Researcher: The target is a phosphoribulokinase/uridine kinase domain-containing protein from Actinomycetes.

Target sequence: MLVTLTGGAGAGKTTLATALAATASRAPVRVFHGDDYYFGTPERGVWMPDEAGVPRLDVGDPRSMDLGRLGHDVDAALTATSVVIVDGLFARRVTLTAPCPRFDVFVDLPADLRLARKIQRKCLRDGFPLDVLLRNYLNHRRTAHEKYVEPVRHDCDLIVDGGAAADVLARRIWTEATGKGLTRHADSGQQPGTAPQPEACAAPDGRQVVRAPRTTAR

Starting minibinder: NDDDDDELVERLFLLMQSYANLDGDDMDAAHAVRKMRRVIDKYADLMTPEQLREAREMLEEMKRRYEQR

Folding the sequences together gives this model.
Amino acid sequence: MLVTLTGGAGAGKTTLATALAATASRAPVRVFHGDDYYFGTPERGVWMPDEAGVPRLDVGDPRSMDLGRLGHDVDAALTATSVVIVDGLFARRVTLTAPCPRFDVFVDLPADLRLARKIQRKCLRDGFPLDVLLRNYLNHRRTAHEKYVEPVRHDCDLIVDGGAAADVLARRIWTEATGKGLTRHADSGQQPGTAPQPEACAAPDGRQVVRAPRTTAR
Amino acid sequence: NDDDDDELVERLFLLMQSYANLDGDDMDAAHAVRKMRRVIDKYADLMTPEQLREAREMLEEMKRRYEQR
């Protein structure tokens, strides 16, 4: 089974991936981080000028990530593990050569909260220059997110609030992923008797946005 | 040819600078250290001793950032 976690930087994808791995009912579990799969050669990827006109790799564009190598590594891991988890800006875009059950999650967080978390991690903790981070965000990263990341929520099986506790989200994801499999198992067109039906439908409290956009966009 | 090799080394430094200067949401310091080390190892024989020293200084700077956490 493949679980993907897609969402903006600072949405909490890596923390949730860790919680999913820790709460998985079956071992072994393998986690892949999209951050490890940007191209490592200067001939590949999409390049853009910075504020000084110096070319830099555009990591906000999915064409700068080696999705082919990521897909190959995920395929290989699925031969040896029950669960593979992929987190990243472009995790939903992973394609496999062999059929396997997959559950795609969009980790949602408002842009202001995602930016605040980035500043805390990258600038306050790691010492990256704040002025560079803000210029990159305002000139490039915000637009790339709206173009390449945000629309993917319509292709995901579940949208979760990245502000919620990661252990709570992880348990919900496992329940929803298992309920999806159980729905196909034996019932005469009913959800499994253990499945919480209101959460899987166009339920109240934000769930309706998940369902409606998926049907209208396709 | 030799002009292609010089251009390749220039672009390798741009690539390493890209890893060092990312805003962190797509590549944090630990991932940047790993990527930069792989670039240096793969292309070291195309670099002069001065270029290799400069590339290793970039790597050590990234390591210091990572270790301050």
């Amino acid at each position: 089974m493949l679980v993907t976690l897609t969402g903006g930087a600072g949405a909490g994808k890596t923390t949730l991936a860790t919680a999913l791995a820790a709460t998985a009912s079956r071992a072994p579990v393998r986690v892949f981080h999209g951050d490890d799969y940007y191209f490592g050669t200067p001939e590949r990827g999409v390049w853009m000028p910075d504020e000084a006109g110096v070319p830099r790799l555009d990591v906000g564009d999915p064409r700068s990530m080696d999705l082919g190598r990521l897909g190959h590594d995920v395929d290989a891991a699925l031969t040896a593990t029950s669960v593979v988890i992929v987190d990243g800006l472009f995790a939903r875009r992973v394609t496999l050569t062999a059929p396997c059950p997959r559950f795609d999650v969009f980790v949602d967080l408002p842009a202001d909260l995602r930016l605040a978390r980035k500043i805390q991690r990258k600038c306050l903790r790691d010492g990256f220059p704040l002025d560079v981070l803000l210029r990159n965000y305002l000139n490039h990263r915000r637009t790339a997110h709206e173009k390449y990341v945000e629309p993917v929520r319509h292709d995901c099986d579940l949208i979760v609030d990245g502000g919620a506790a990661a252990d709570v989200l992880a348990r919900r994801i496992w329940t929803e992923a298992t309920g999806k499999g159980l729905t196909r198992h034996a019932d005469s067109g009913q959800q499994p008797g253990t499945a919480p039906q209101p959460e899987a439908c166009a339920a109240p409290d934000g769930r309706q946005v998940v369902r409606a956009p998926r049907t209208t966009a396709r | 040819n030799d002009d292609d090799d010089d251009e390749l080394v220039e672009r390798l430094f741009l690539l390493m600078q890209s890893y060092a200067n990312l805003d962190g949401d797509d590549m944090d310091a630990a991932h940047a250290v790993r990527k930069m080390r792989r670039v240096i190892d793969k292309y070291a024989d195309l670099m002069t001793p001065e270029q290799l020293r400069e590339a290793r200084e970039m790597l050590e700077e990234m390591k210091r950032r990572y270790e301050q956490r």

Modeller: All structures here, and all effects on binding, are computed rather than measured.

Researcher: What does L14V do in the binder's first helix?

Modeller: L14 rests against target P55. The design ranks lower, so the starting sequence remains the incumbent. No reliable pose emerges; the shorter valine may fail to reach the proline.

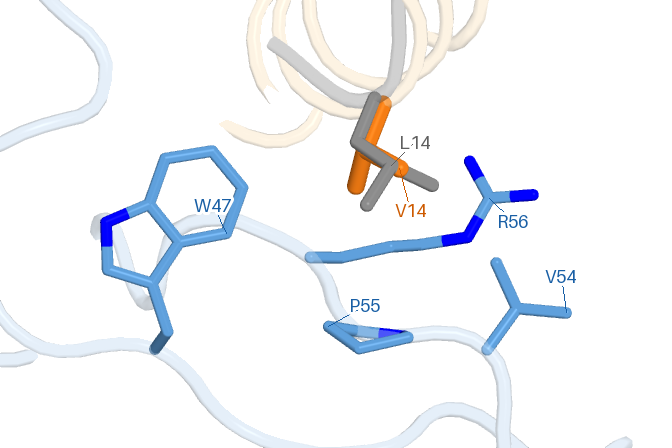
L14V overlaid on the earlier pose, with the old side chain gray, the new one orange, and target W47, V54, P55 and R56 blue. Throughout, dashed lines are the polar contacts of just the one model drawn; only those that persist from model to model count as bonds in the text.

Researcher: What about Q17M, S18N and D26N together?

Modeller: Binder Q17 has no steady contact, S18 hydrogen-bonds to the backbone of target L57, and loop residue D26 lies against target L89. The predicted loss is large, with no dependable pose. Asparagine might fit poorly at 18 or remove a useful charge at 26, but the effects cannot be separated.

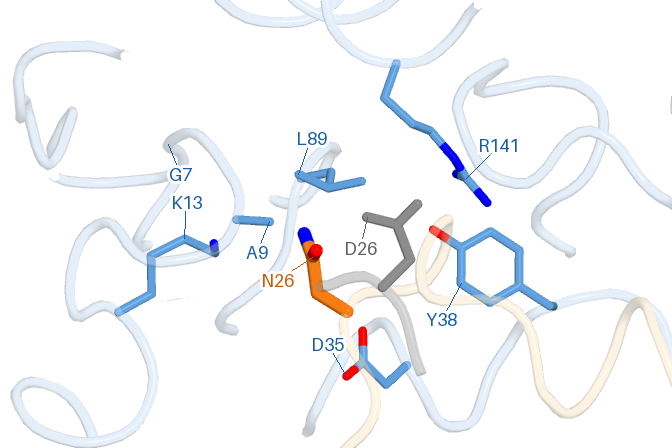
D26N overlaid on the earlier pose, near target A9, Y38, L89 and R141.

Researcher: And D26E with R34L and K35R?

Modeller: Binder D26 touches target L89. In the second helix, R34 forms a salt bridge with target D36, while K35 hydrogen-bonds to the backbone of target Y38. This design ranks far lower and cannot be placed confidently. Losing the salt bridge is one plausible cause, though any of the replacements could contribute.

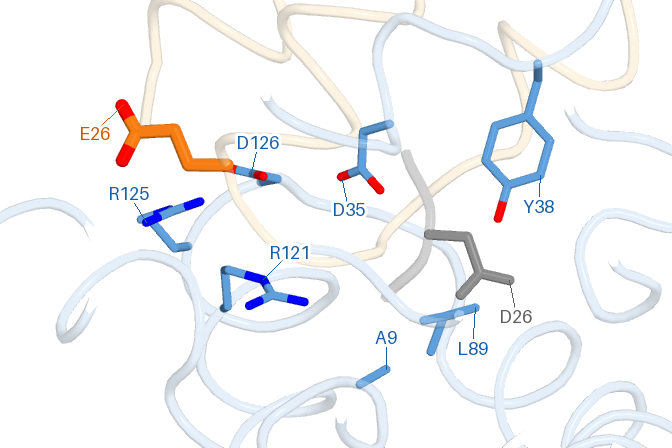
D26E overlaid on the earlier pose, near target A9, D35, L89 and R121.

Researcher: How does Y19A fare?

Modeller: Y19, in the binder's first helix, hydrogen-bonds to the backbone of target F39. Alanine is predicted to weaken binding greatly, and its pose is uncertain. A methyl group cannot supply tyrosine's reach or hydroxyl, which probably explains the loss.

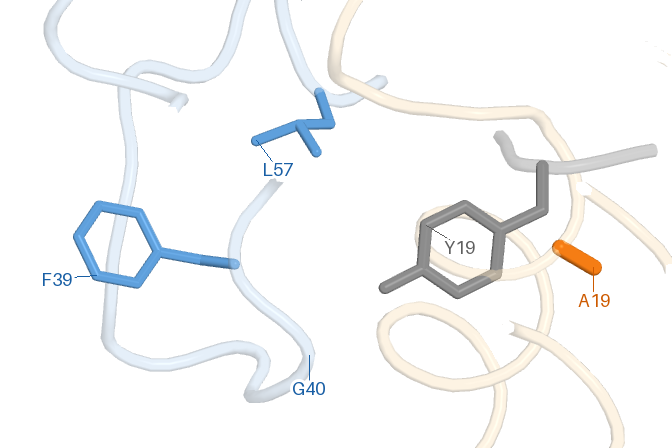
Y19A overlaid on the earlier pose, beside target F39, G40 and L57.

Researcher: What happens with L14Y?

Modeller: This replaces the leucine lying on target P55. The design is expected to be a stronger binder and becomes the incumbent. Y14 covers target V54 as well as P55, and binder S18 now sits against target L57. A larger side chain seems to suit this nonpolar patch, consistent with valine's lower ranking.

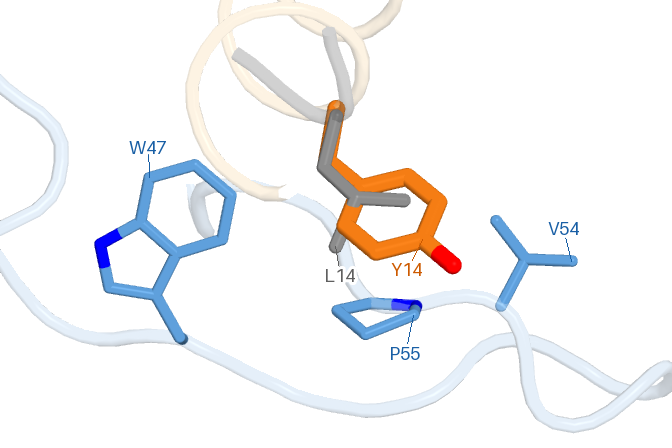
L14Y beside target W47, V54 and P55.

Researcher: And R65K, in the binder's third helix?

Modeller: In the incumbent, R65 leans on target G127. Lysine is predicted to be strongly deleterious, with no trustworthy pose. The charge is unchanged, so arginine's length or flat guanidinium group may matter.

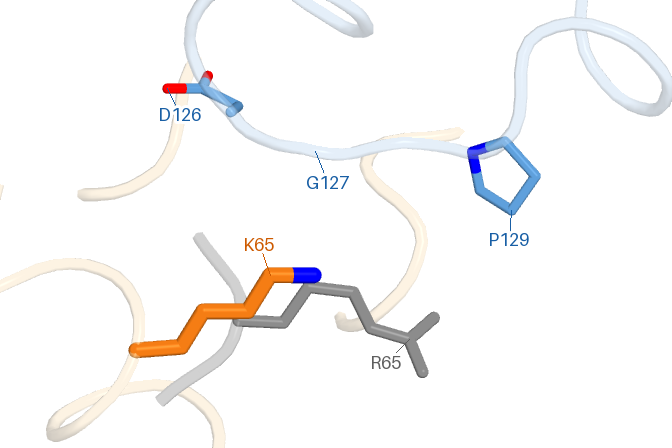
R65K near target D126, G127 and P129.

Researcher: What does D26Q do alone?

Modeller: Binder D26 now forms a salt bridge with target R121. The design ranks far lower, and its placement is unreliable. Glutamine is neutral and longer, so it may both forfeit that attraction and disturb the loop.

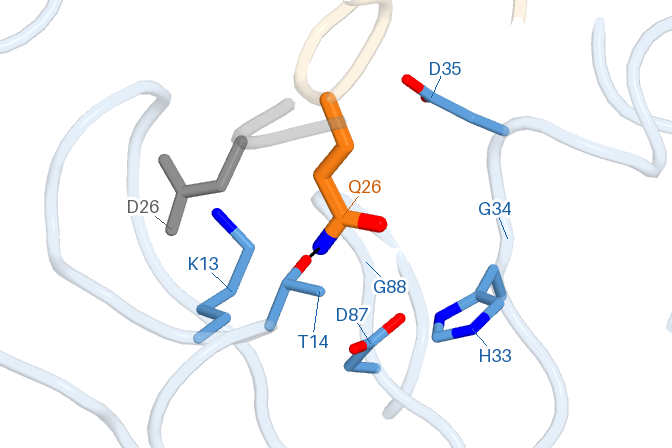
D26Q near target K13, T14, D35 and D87.

Researcher: How about K42R in the second helix?

Modeller: Binder K42 has no consistent partner on the target. The replacement is predicted to be neutral, and the incumbent stays. R42 only grazes target T41. Binder S18 loses its packing against target L57, and binder Y43 its hydrogen bond to target T41, apparently at little net cost.

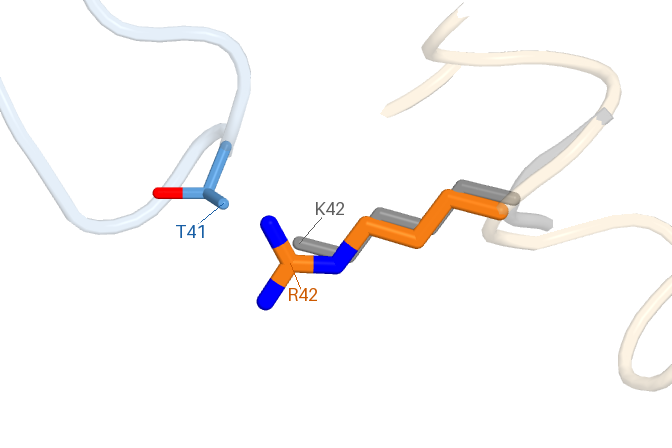
K42R beside target T41.

Researcher: What comes of combining H31S, K35Q and R69Q?

Modeller: Binder H31 packs against and hydrogen-bonds with target D35 and D36. Binder K35 bonds to the backbone of target Y38 but sits near the target's positive R69. The binder's own R69 brushes target R125. The combination is a predicted gain and becomes the incumbent.

S31 keeps the packing and the bond to target D36, Q35 keeps the backbone bond, and Q69 skims target R125 and D126. Binder D26 gains a salt bridge to target K118, and binder D28 a backbone hydrogen bond to target D35. Binder D25 loses its backbone bond to target R121, and M27 its packing against target D35. Glutamine at 35 may relieve repulsion while still donating a hydrogen bond, but no replacement can be credited individually.

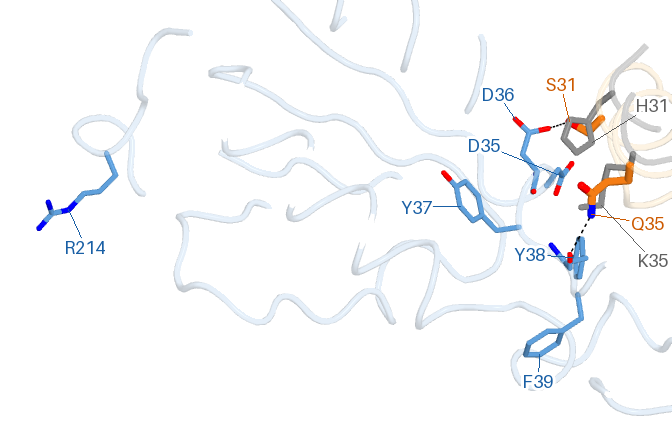
K35Q and H31S near target D35, D36, Y38 and F39.

Researcher: What does D26Q do in this background?

Modeller: Here binder D26 touches target A9 and pairs with target K118. Binding is predicted to weaken sharply, and no convincing pose emerges. Removing a negative charge beside that lysine is a possible reason.

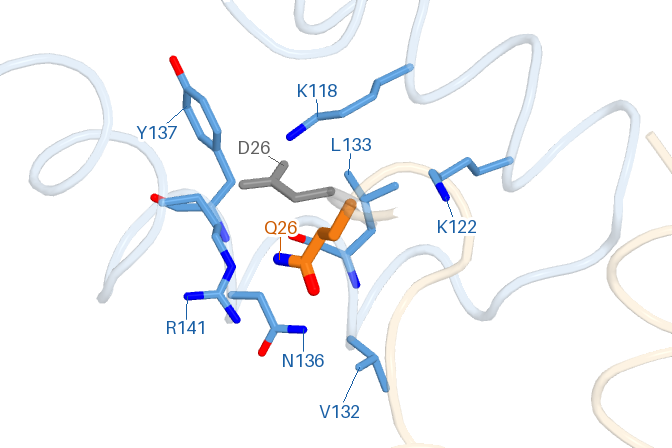
D26Q overlaid on the earlier pose, near target K118, K122, N136 and R141.

Researcher: And N21D, in the first helix?

Modeller: Binder N21 lightly touches target F128, V132 and N136. The design ranks higher and takes over as incumbent. D21 makes only glancing contact with target R56, V59, F128, N136 and R141. Binder Q35 gains a hydrogen bond to the backbone of target D35, while binder D26 loses its bridge to target K118 and D28 its backbone bond to target D35. Attraction to the nearby arginines may help, although no salt bridge to them appears.

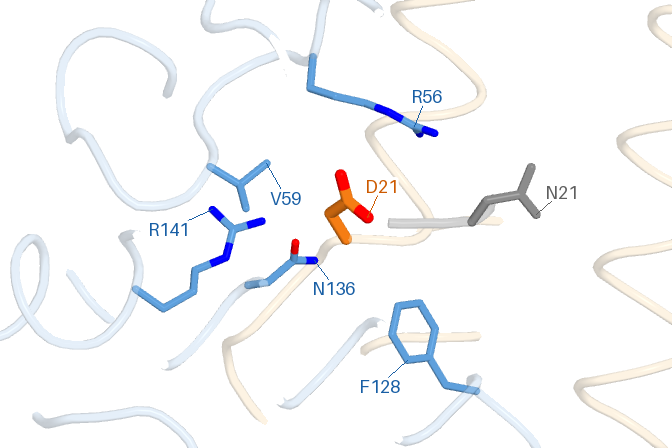
N21D with the old binder overlaid on the new pose, near target R56, F128, N136 and R141.

Researcher: With D21 present, how does D26Q fare?

Modeller: Binder D26 now rests against target R121. The variant is expected to be a much weaker binder. The pose shifts, Q26 lies against target V59 and R141, and binder Y43 loses its bond to target T41. Since D26 has no salt bridge to lose here, aspartate may matter for the loop's shape or overall charge more than for any single pairing.

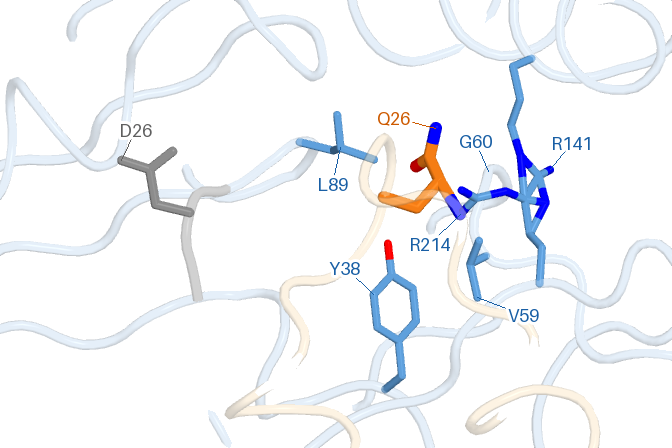
D26Q with the old binder overlaid on the new pose, near target Y38, V59, L89 and R141.

Researcher: What about D23A in the same loop?

Modeller: Binder D23 forms a salt bridge with target K118. The result is a large predicted loss, leaving the pose unresolved. Alanine cannot pair with lysine, which suggests that this carboxylate anchors the loop.

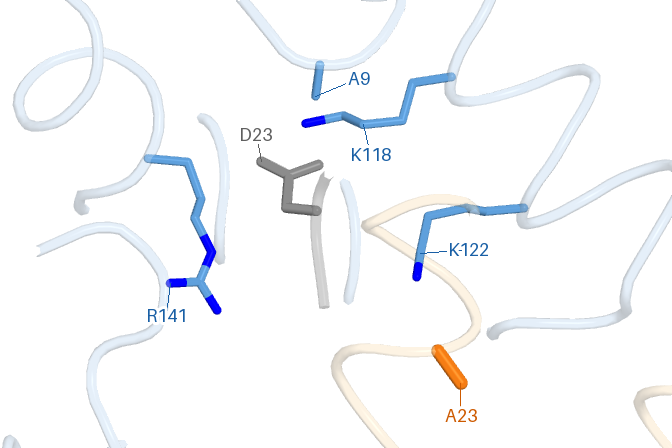
D23A overlaid on the earlier pose, near target A9, K118, K122 and R141.

Researcher: And R11I, D23Q and D28E together?

Modeller: Binder R11 lies on target P42, and D23 pairs with target K118. Binder D28 bridges to target R121 and K122, close to the like-charged target D35. The design ranks far lower, without a credible pose. Losing the charge at 23 would fit the alanine result, but the other replacements may share the blame.

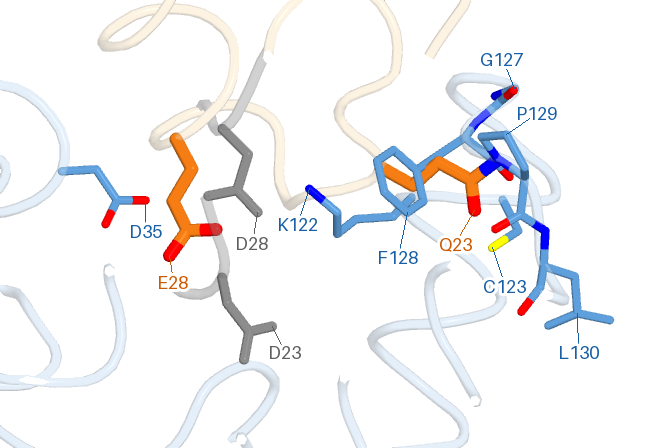
D28E and D23Q overlaid on the earlier pose, near target D35, K122, F128 and P129.

Researcher: What does K63Q do in the third helix?

Modeller: Binder K63 makes no lasting contact with the target. The replacement is predicted to be strongly deleterious, and the binder cannot be placed reliably. The contacts do not explain this.

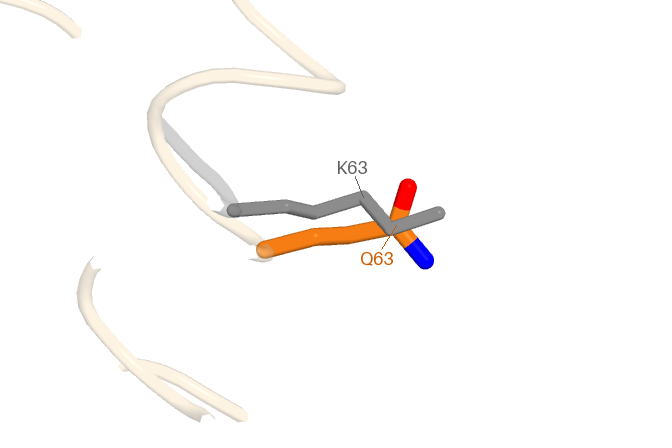
K63Q overlaid on the earlier pose, with no target residue close enough to draw.

Researcher: Which design ranks highest overall?

Modeller: The one carrying L14Y, N21D, H31S, K35Q and R69Q. It ranks far above the start, and its interface is predicted with confidence.

Final sequence: NDDDDDELVERLFYLMQSYADLDGDDMDAASAVRQMRRVIDKYADLMTPEQLREAREMLEEMKRRYEQQ

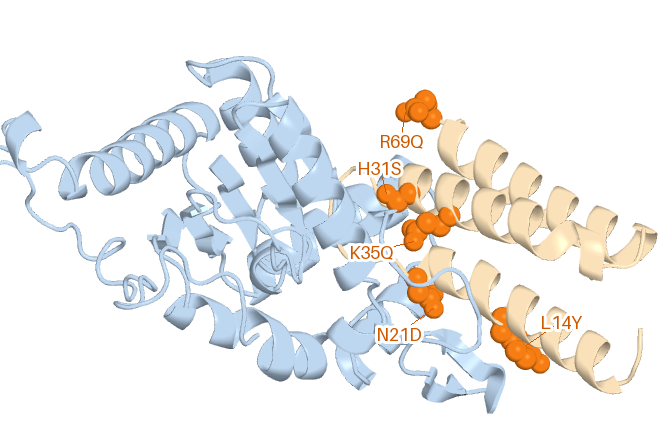
The final complex, with the target pale blue, the binder pale orange and side chains that differ from the start as orange spheres.

Researcher: What does this target want from a binder?

Modeller: The predictions favor a largely nonpolar face on the first helix: L8 and L12 on target P42, L15 against target W47 and L57, and a large ring at 14 over target V54 and P55. Binder S18 and Y19 add hydrogen bonds to the target's backbone.

They also favor aspartates at binder positions 21, 23, 26 and 28, facing a basic region that includes target K118, R121, K122 and R141. On the second helix, the favored arrangement has S31 and R34 engaging target D36, and neutral Q35 bonding to the target's backbone, though these positions are only varied in groups.

The predictions argue against shrinking binder residues 14 or 19, or replacing the aspartates at 23 or 26. K63Q and R65K are also disfavored, so even mild replacements outside the main interface need checking.